The target is a DUF3560 domain-containing protein from Streptomycetaceae.

Target sequence: MPTPTGPHDGEPTAARPATPEQREADRLARLADDAEATAERMSRHASGLYGRFAGGQPLLYGHHSYKSAVRDRRRADSATRRAVDAAERAKQARTRARGAQAVADLAAVEAGRTRDWQRSDFRPGDVVTVRDFRRDMAVTSTYRVKRANPKTLTLDGGGGGWDDPKRTYDRILSRTRDGVTVTDPGQLDT

Starting binder sequence: MARPIVVTIEITRRDSRGEPMPTHVRALRRAPRPKDVIREIERDIVRRYFPNAESFTIVVDDA

Structure prediction before any mutation:
């Protein structure tokens, strides 16, 4: 699915309040940034402890020197385990942030409409993208419009008409007609 | 322990005219079973909601 391109790309036009979904994605992104920074610091710390052993010779017998070497190796091994755990937590935090951002991107399209989509905006043969399933998922589906009803579009499901999907107008993300894609129906009112 | 994953699914369907009708899914899921994650996603999402799919591709992004 191509990402919509519009006046908000690369240049701010006007400040709009962030959607709740974008605020949540930003929060998770900050948590992921923090977890990644922590993992990087712990990785550097663990690597630094092992750098002391690079090219090192086994310690000769000396009661204090041997015990110090064992302690230092245990410290380096422990730091490595913690660094690995931190790296895993950072991966998980980034994964959550990516998922939330995908949801936020669709919510931003919806919040950016200057009016609701309505029946008169559509005719048979138009191609629409719709937001499918639950709002906590980022699912978009492409359909050809068969009919515009008072509260829904009937869409071509490909099954000979028996099981054609119907979607309410609030789920419409874009309309494409004659190669022109519109994401804000208010632009049709000129 | 269930881990968060992002699942990306590209589903190809055709309308009554034979034109492609792609569906794109990007969803945060928990990995319910390590060795059968893709098979379970196919059953639980693709076959359940898109039974007329001509083809599909499932990618799991957890790295």
């Amino acid at each position: 699915m191509p990402t919509p391109t519009g006046p908000h790309d690369g240049e701010p036009t006007a400040a709009r309040p962030a959607t709740p979904e974008q605020r949540e994605a930003d929060r998770l992104a900050r948590l992921a940034d923090d977890a990644e920074a922590t993992a990087e610091r712990m990785s550097r710390h663990a690597s630094g402890l092992y750098g002391r052993f690079a090219g090192g010779q086994p310690l000769l017998y000396g009661h204090h020197s041997y015990k110090s070497a064992v302690r230092d190796r245990r410290r380096a091994d422990s730091a490595t385990r913690r660094a690995v755990d931190a790296a895993e937590r950072a991966k998980q935090a980034r994964t959550r942030a990516r998922g939330a951002q995908a949801v936020a991107d669709l919510a931003a399209v919806e919040a950016g409409r200057t009016r609701d989509w309505q029946r008169s905006d559509f005719r048979p043969g138009d191609v629409v993208t719709v937001r499918d399933f639950r709002r906590d998922m980022a699912v978009t589906s492409t359909y050809r419009v068969k009919r515009a009803n008072p509260k829904t579009l009937t869409l071509d499901g490909g099954g000979g008409g028996w099981d054609d999907p119907k979607r309410t107008y609030d789920r419409i993300l874009s309309r494409t007609r004659d190669g022109v894609t519109v994401t804000d129906p208010g632009q049709l009112d000129t | 322990m269930a881990r968060p994953i992002v699942v990306t699914i590209e589903i190809t369907r055709r309308d009554s005219r034979g034109e492609p009708m792609p569906t794109h899914v990007r969803a945060l899921r928990r990995a319910p079973r390590p060795k059968d994650v893709i098979r379970e996603i196919e059953r639980d999402i693709v076959r359940r909601y898109f039974p007329n799919a001509e083809s599909f591709t499932i990618v799991v992004d957890d790295a």

Every structure and every change in binding described here is computed, not measured.

The starting binder serves as the template, and the first candidate changes V to A at position 25, where the valine, in the second strand, rests against the target's V139. The prediction is about level, so the template stays. Alanine still meets V139, which suggests that a small side chain is enough here.

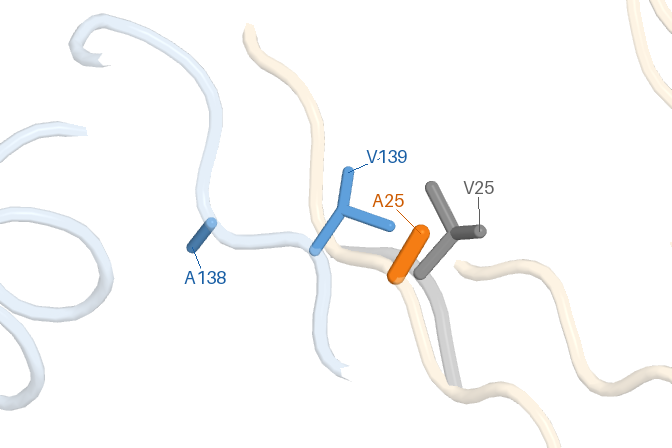
V to A at position 25, with the old side chain gray, the new one orange and the target's A138 and V139 blue. These views use one predicted model apiece and draw its polar contacts as dashes; the text counts only contacts that most of the models share.

Next, R to S at position 14 is paired with R to F at position 26. The binder's R14 grazes the target's G157 and G158, while its R26 lies against the target's A102, near the like-charged R98, and forms a backbone hydrogen bond with A138. This candidate ranks far worse and is dropped. The model cannot place it reliably, so the contacts do not reveal which mutation matters.

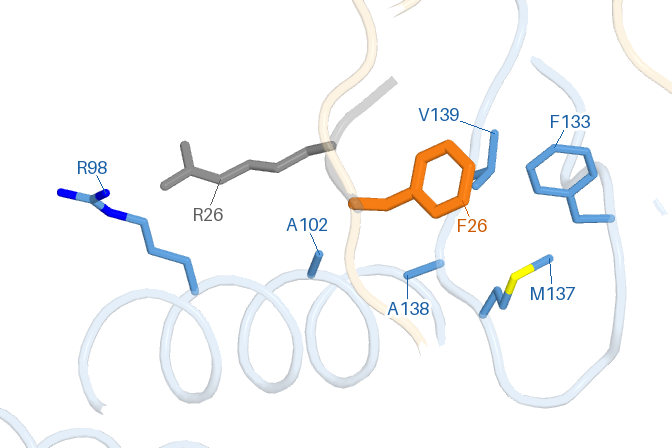
R to F at position 26, with target residues including R98, A102 and A138.

S to K at position 16 comes with F to V at position 50, both in loops. The serine hydrogen-bonds to the target's D156, and the phenylalanine leans on the target's F133. By the model, the pair is far less likely to bind, and no dependable complex emerges. Losing either a polar contact or an aromatic one could account for that.

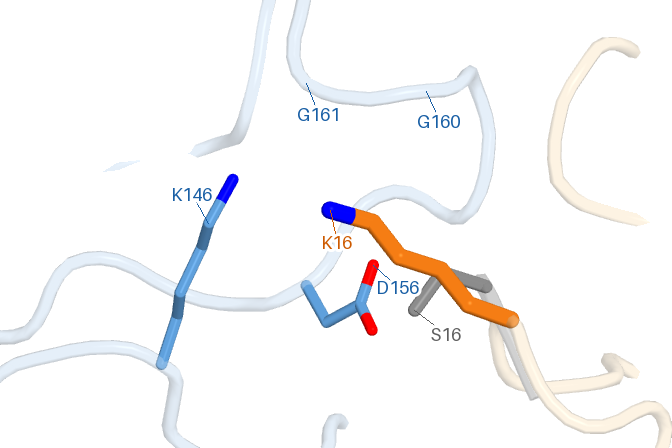
S to K at position 16, with the target's K146, D156, G160 and G161.

In the first strand, D to Y at position 15 replaces an aspartate that forms a salt bridge with the target's R144 while sitting against the target's negatively charged D156. The candidate comes out far behind in the prediction, with no convincing placement. Tyrosine removes the like-charge pairing, but that apparently cannot make up for the lost salt bridge or the added bulk.

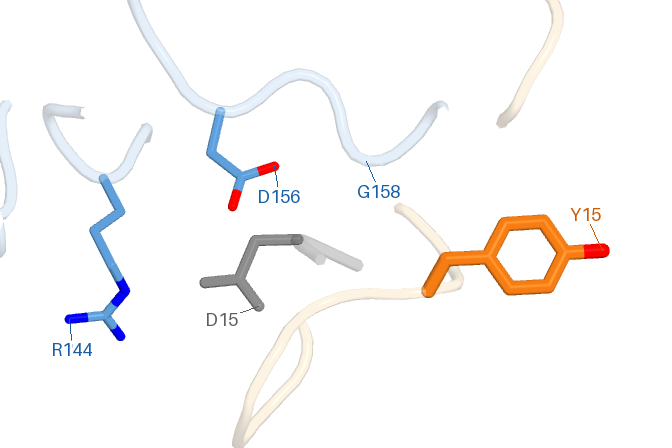
D to Y at position 15, overlaid on the template's pose, with the target's R144, D156 and G158.

Another candidate combines R to Y at position 3 with L to D at position 28. The arginine makes a salt bridge with the target's E88, and the leucine presses against the target's R96. It is predicted to bind more weakly and is set aside. The new tyrosine only brushes the target's Q92, and the aspartate only skims R96 and its neighbours. The binder's P4 also loses the target's R96, while its A63 reaches Q92. Losing either the charge pair or the leucine's packing may be the cause.

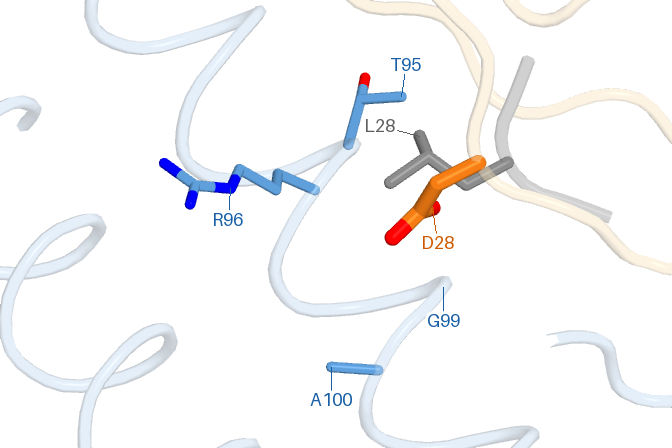
L to D at position 28, with the target's T95, R96, G99 and A100.

R to L at position 14 is joined by D to N at position 62, in the third strand. Both old residues make only glancing contact, the arginine with the target's G157 and G158 and the aspartate with its T95. The ranking hardly moves, and neither mutation is kept. Leucine grazes the same glycines and asparagine settles against the target's K91, so neither original charge seems essential.

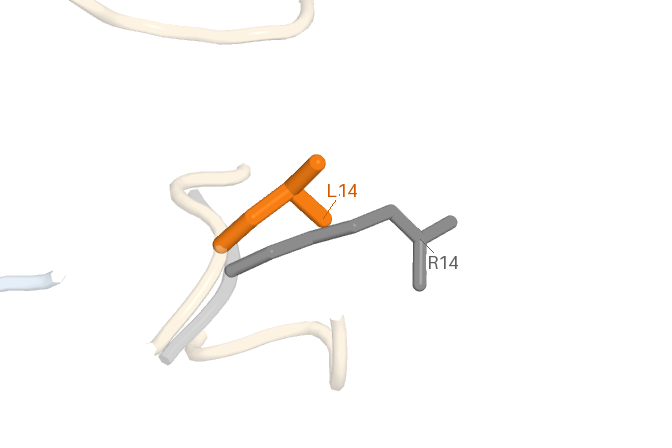
R to L at position 14, with no target residue near enough to draw.

The next mutations are R to P at position 13 and A to Y at position 63. The arginine lies against the target's Y143, and the terminal alanine just reaches the target's R98. Predicted binding is far weaker, and the binder's placement is uncertain. Proline lacks the backbone hydrogen used in strand pairing and could disturb the first strand, but its effect cannot be separated from the tyrosine's.

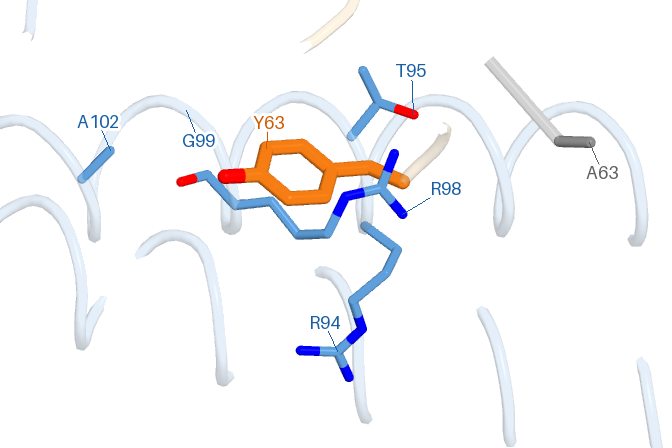
A to Y at position 63, overlaid on the template's pose, with target residues including T95, R98 and G99.

T to F at position 23 alters a second-strand threonine that sits against the target's S141 and hydrogen-bonds to it. This candidate ranks far worse, with no trustworthy structure to inspect. Phenylalanine has no hydroxyl and needs much more room, so it probably suits this small polar contact poorly.

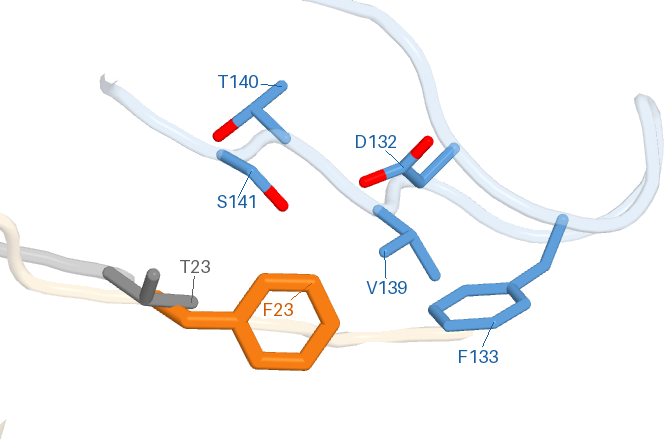
T to F at position 23, with target residues including F133, V139 and S141.

Now D to N at position 62 appears alone, taking the charge off a residue that only skims the target's T95. It comes out even in the prediction, and the template is unchanged. The asparagine makes faint contact with the target's T95 and R98, as might be expected at the rim of an interface.

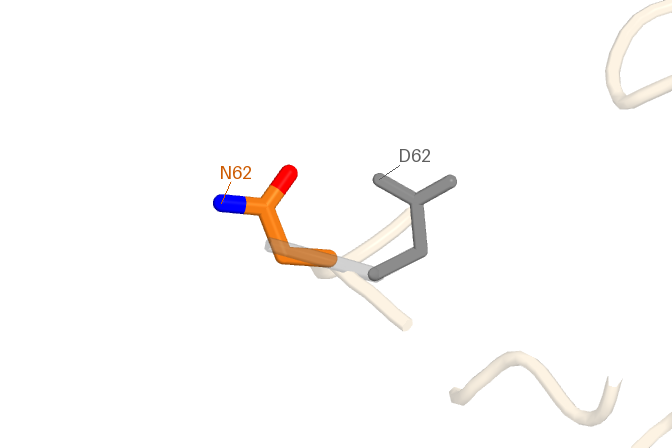
D to N at position 62, with no target residue within drawing range.

R to Y at position 13 puts an aromatic ring in place of the arginine that rests on the target's Y143. The model finds this candidate far less likely to bind and settles on no clear arrangement. Arginine's flexible chain and positive charge can both favor contact with an aromatic ring. Tyrosine and the earlier proline lack those features, which may explain both results.

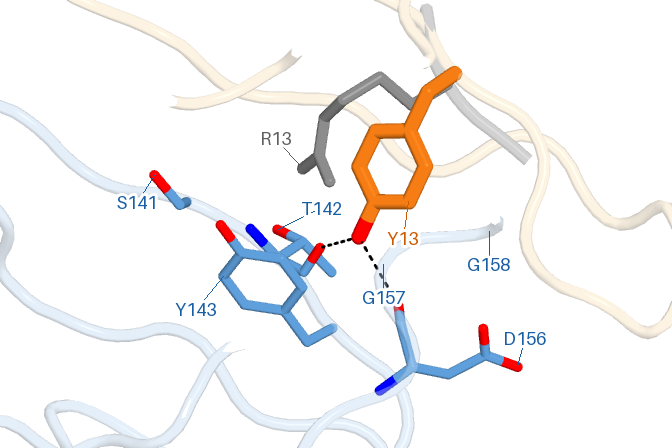
R to Y at position 13, with target residues including T142, Y143 and D156.

The second strand then takes M to K at position 21 and T to E at position 23. The methionine lies along the target's T142 and Y143, and the threonine hydrogen-bonds to the target's S141. The pair falls far behind in the prediction and cannot be positioned with confidence. Burying new charges may be costly. Like phenylalanine, glutamate also removes the small hydroxyl side chain at position 23, though the lysine could contribute too.

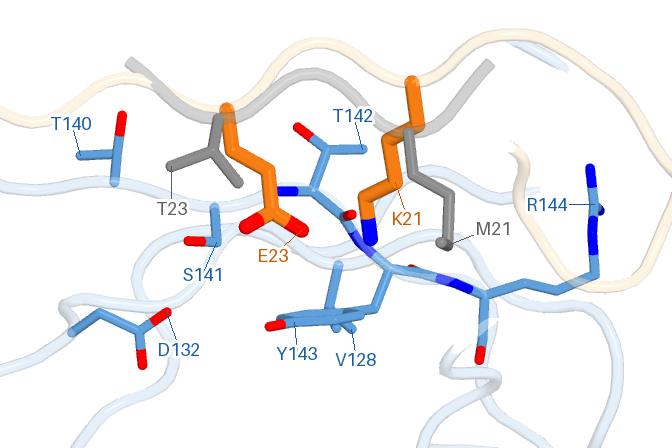
M to K at position 21 and T to E at position 23, overlaid on the template's pose, with target residues including S141, T142 and Y143.

On its own, S to K at position 16 replaces the loop serine whose backbone and side chain hydrogen-bond to the target's D156. The candidate is predicted to bind far more weakly, with no reliable complex. This mutation is therefore enough to explain the earlier result with valine at position 50, whose own effect remains unknown. Lysine complements aspartate in charge, but is probably too long to reproduce serine's close fit.

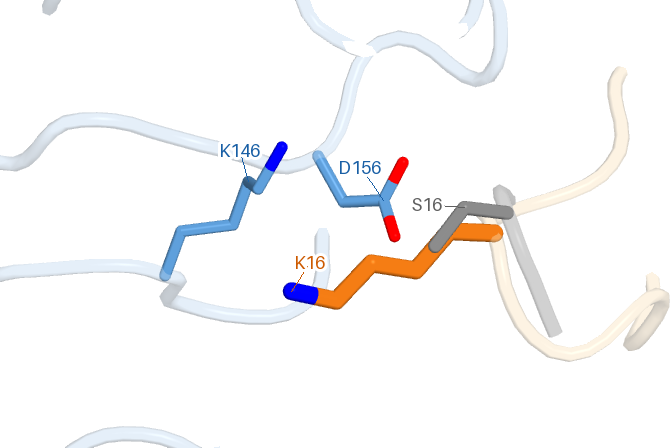
S to K at position 16, overlaid on the template's pose, with the target's K146 and D156.

R to Y at position 3 is also tried singly, removing the arginine that pairs with the target's E88. It ranks about the same and is not carried forward. Tyrosine lies against the target's E88 and Q92, so the salt bridge looks dispensable. That points to L to D at position 28 as the likelier cause of the earlier pair's decline.

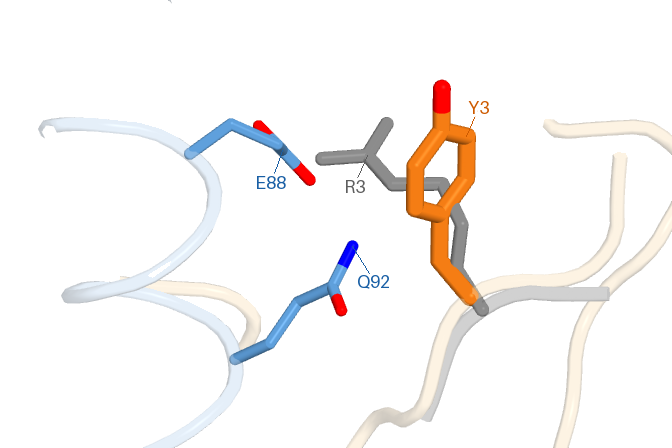
R to Y at position 3, with the target's E88 and Q92.

H to I at position 24 changes a second-strand residue whose backbone hydrogen-bonds to that of the target's T140. The candidate comes out far ahead in the prediction and becomes the template. Isoleucine nestles against R98 and G99 in the target's helix, and the binder shifts. Its T8 now meets the target's T95, while its E10 hydrogen-bonds to T95 and forms a salt bridge with R98. In exchange, the binder's R3 leaves the target's E88, and its P4 leaves Q92 and R96. Isoleucine's branched, nonpolar side chain favors strands and plausibly fills the space beside the glycine better than histidine does.

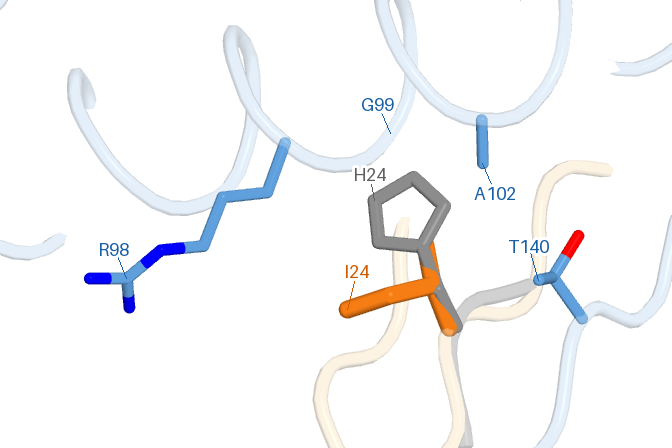
H to I at position 24, with the old binder overlaid on the new pose beside the target's R98, G99, A102 and T140.

On this template, R to E at position 17 is combined with Y to D at position 49. The loop arginine sits near the target's like-charged R144, and the tyrosine, in the binder's helix, rests on the target's R134 and M137. By the model, binding is far less likely, and no firm placement is found. Both new acids might seem to suit the nearby arginines, but lost packing may outweigh any attraction.

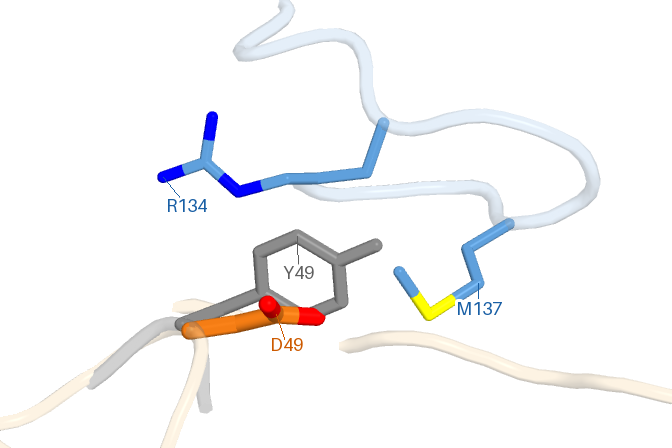
Y to D at position 49, overlaid on the template's pose, with the target's R134 and M137.

I to R at position 45 arrives with D to Q at position 61. The helix isoleucine lightly touches the target's M137, while the third-strand aspartate lies against the target's R96 in a salt bridge. This candidate ranks far worse, and its bound structure is unclear. A long charged side chain in a nonpolar spot, the loss of the salt bridge, or both could be responsible.

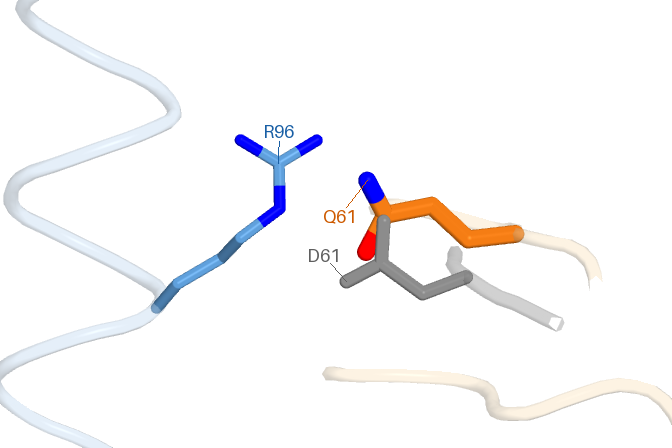
D to Q at position 61, overlaid on the template's pose, with the target's R96.

Taken alone, Y to D at position 49 removes the ring that meets the target's R134 and M137. Binding is predicted to be far weaker, with no well-defined complex, so the mutation at position 17 is not needed for such a drop. A short, charged aspartate presumably cannot replace tyrosine's broad packing surface.

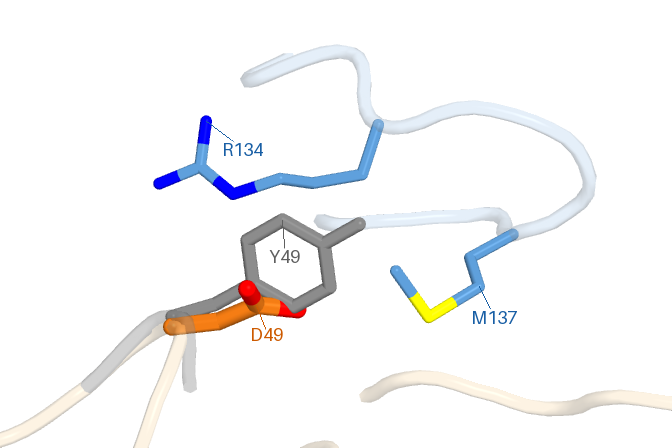
The single mutation Y to D at position 49, overlaid on the template's pose beside the target's R134 and M137.

P to T at position 22 is paired with V to A at position 25. In the current template the proline has no consistent target contact, and the valine touches the target's M137 and V139. The candidate ranks better, and both mutations are kept. Threonine hydrogen-bonds with the target's T142, including backbone to backbone, while alanine retains V139. Elsewhere, the binder's P51 and N52 reach the target's W162, and its Y49 loses M137. Replacing proline may let the strand pair more regularly. Alanine alone made little difference, but that was on the starting template, so the credit cannot be firmly divided.

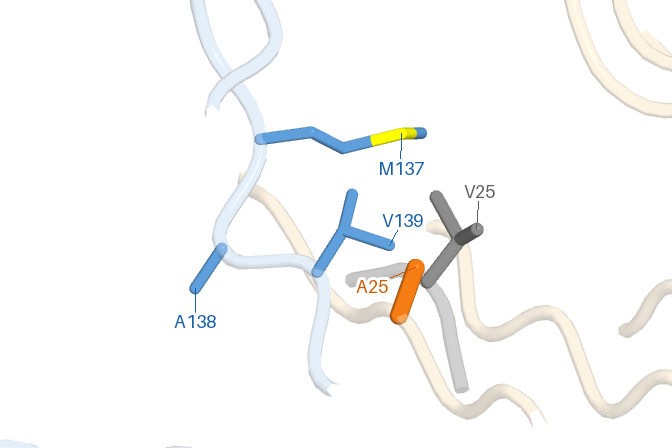
V to A at position 25, with the target's M137, A138 and V139.

This candidate is the best overall and ranks far better than the start. It carries P to T at position 22, H to I at position 24 and V to A at position 25.

Final binder sequence: MARPIVVTIEITRRDSRGEPMTTIARALRRAPRPKDVIREIERDIVRRYFPNAESFTIVVDDA

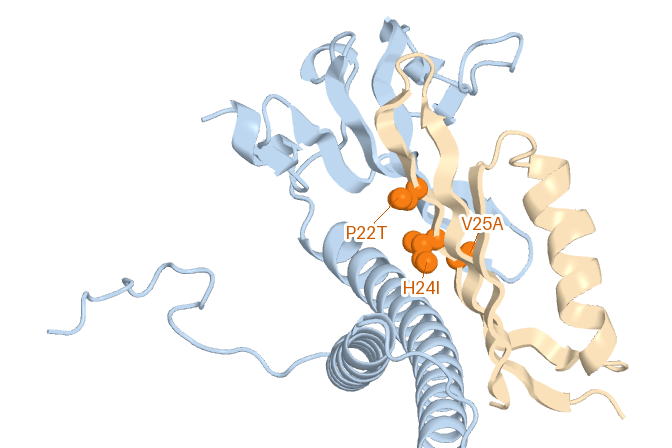
The whole final complex, with the target pale blue, the binder pale orange and the side chains that differ from the start as orange spheres.

The predictions favor a binder whose second strand pairs with the target's strand, with backbone hydrogen bonds from positions 22, 24 and 26 to the target's T142, T140 and A138. Along that strand they favor a branched nonpolar residue at 24, facing the target's R98 and G99, a small hydroxyl side chain at 23 for the target's S141, and threonine at 22 together with alanine at 25. Nearby, they prefer arginine at 13 against the target's Y143, aspartate at 15 for its R144, and serine at 16 for its D156. In the binder's helix, they prefer tyrosine at 49 against the target's R134. Acids at 10 and 61 pair with the target's R98 and R96 in the modelled complex, though neither is tested alone.

Binder positions 3, 14 and 62 appear more tolerant, at least on the starting template. The predictions argue against aromatic rings at 13, 15 and 23, and against choosing a residue by opposite charge alone, as with lysine at 16 or aspartate at 49 and probably 28, when that sacrifices a close hydrogen bond or a packing surface.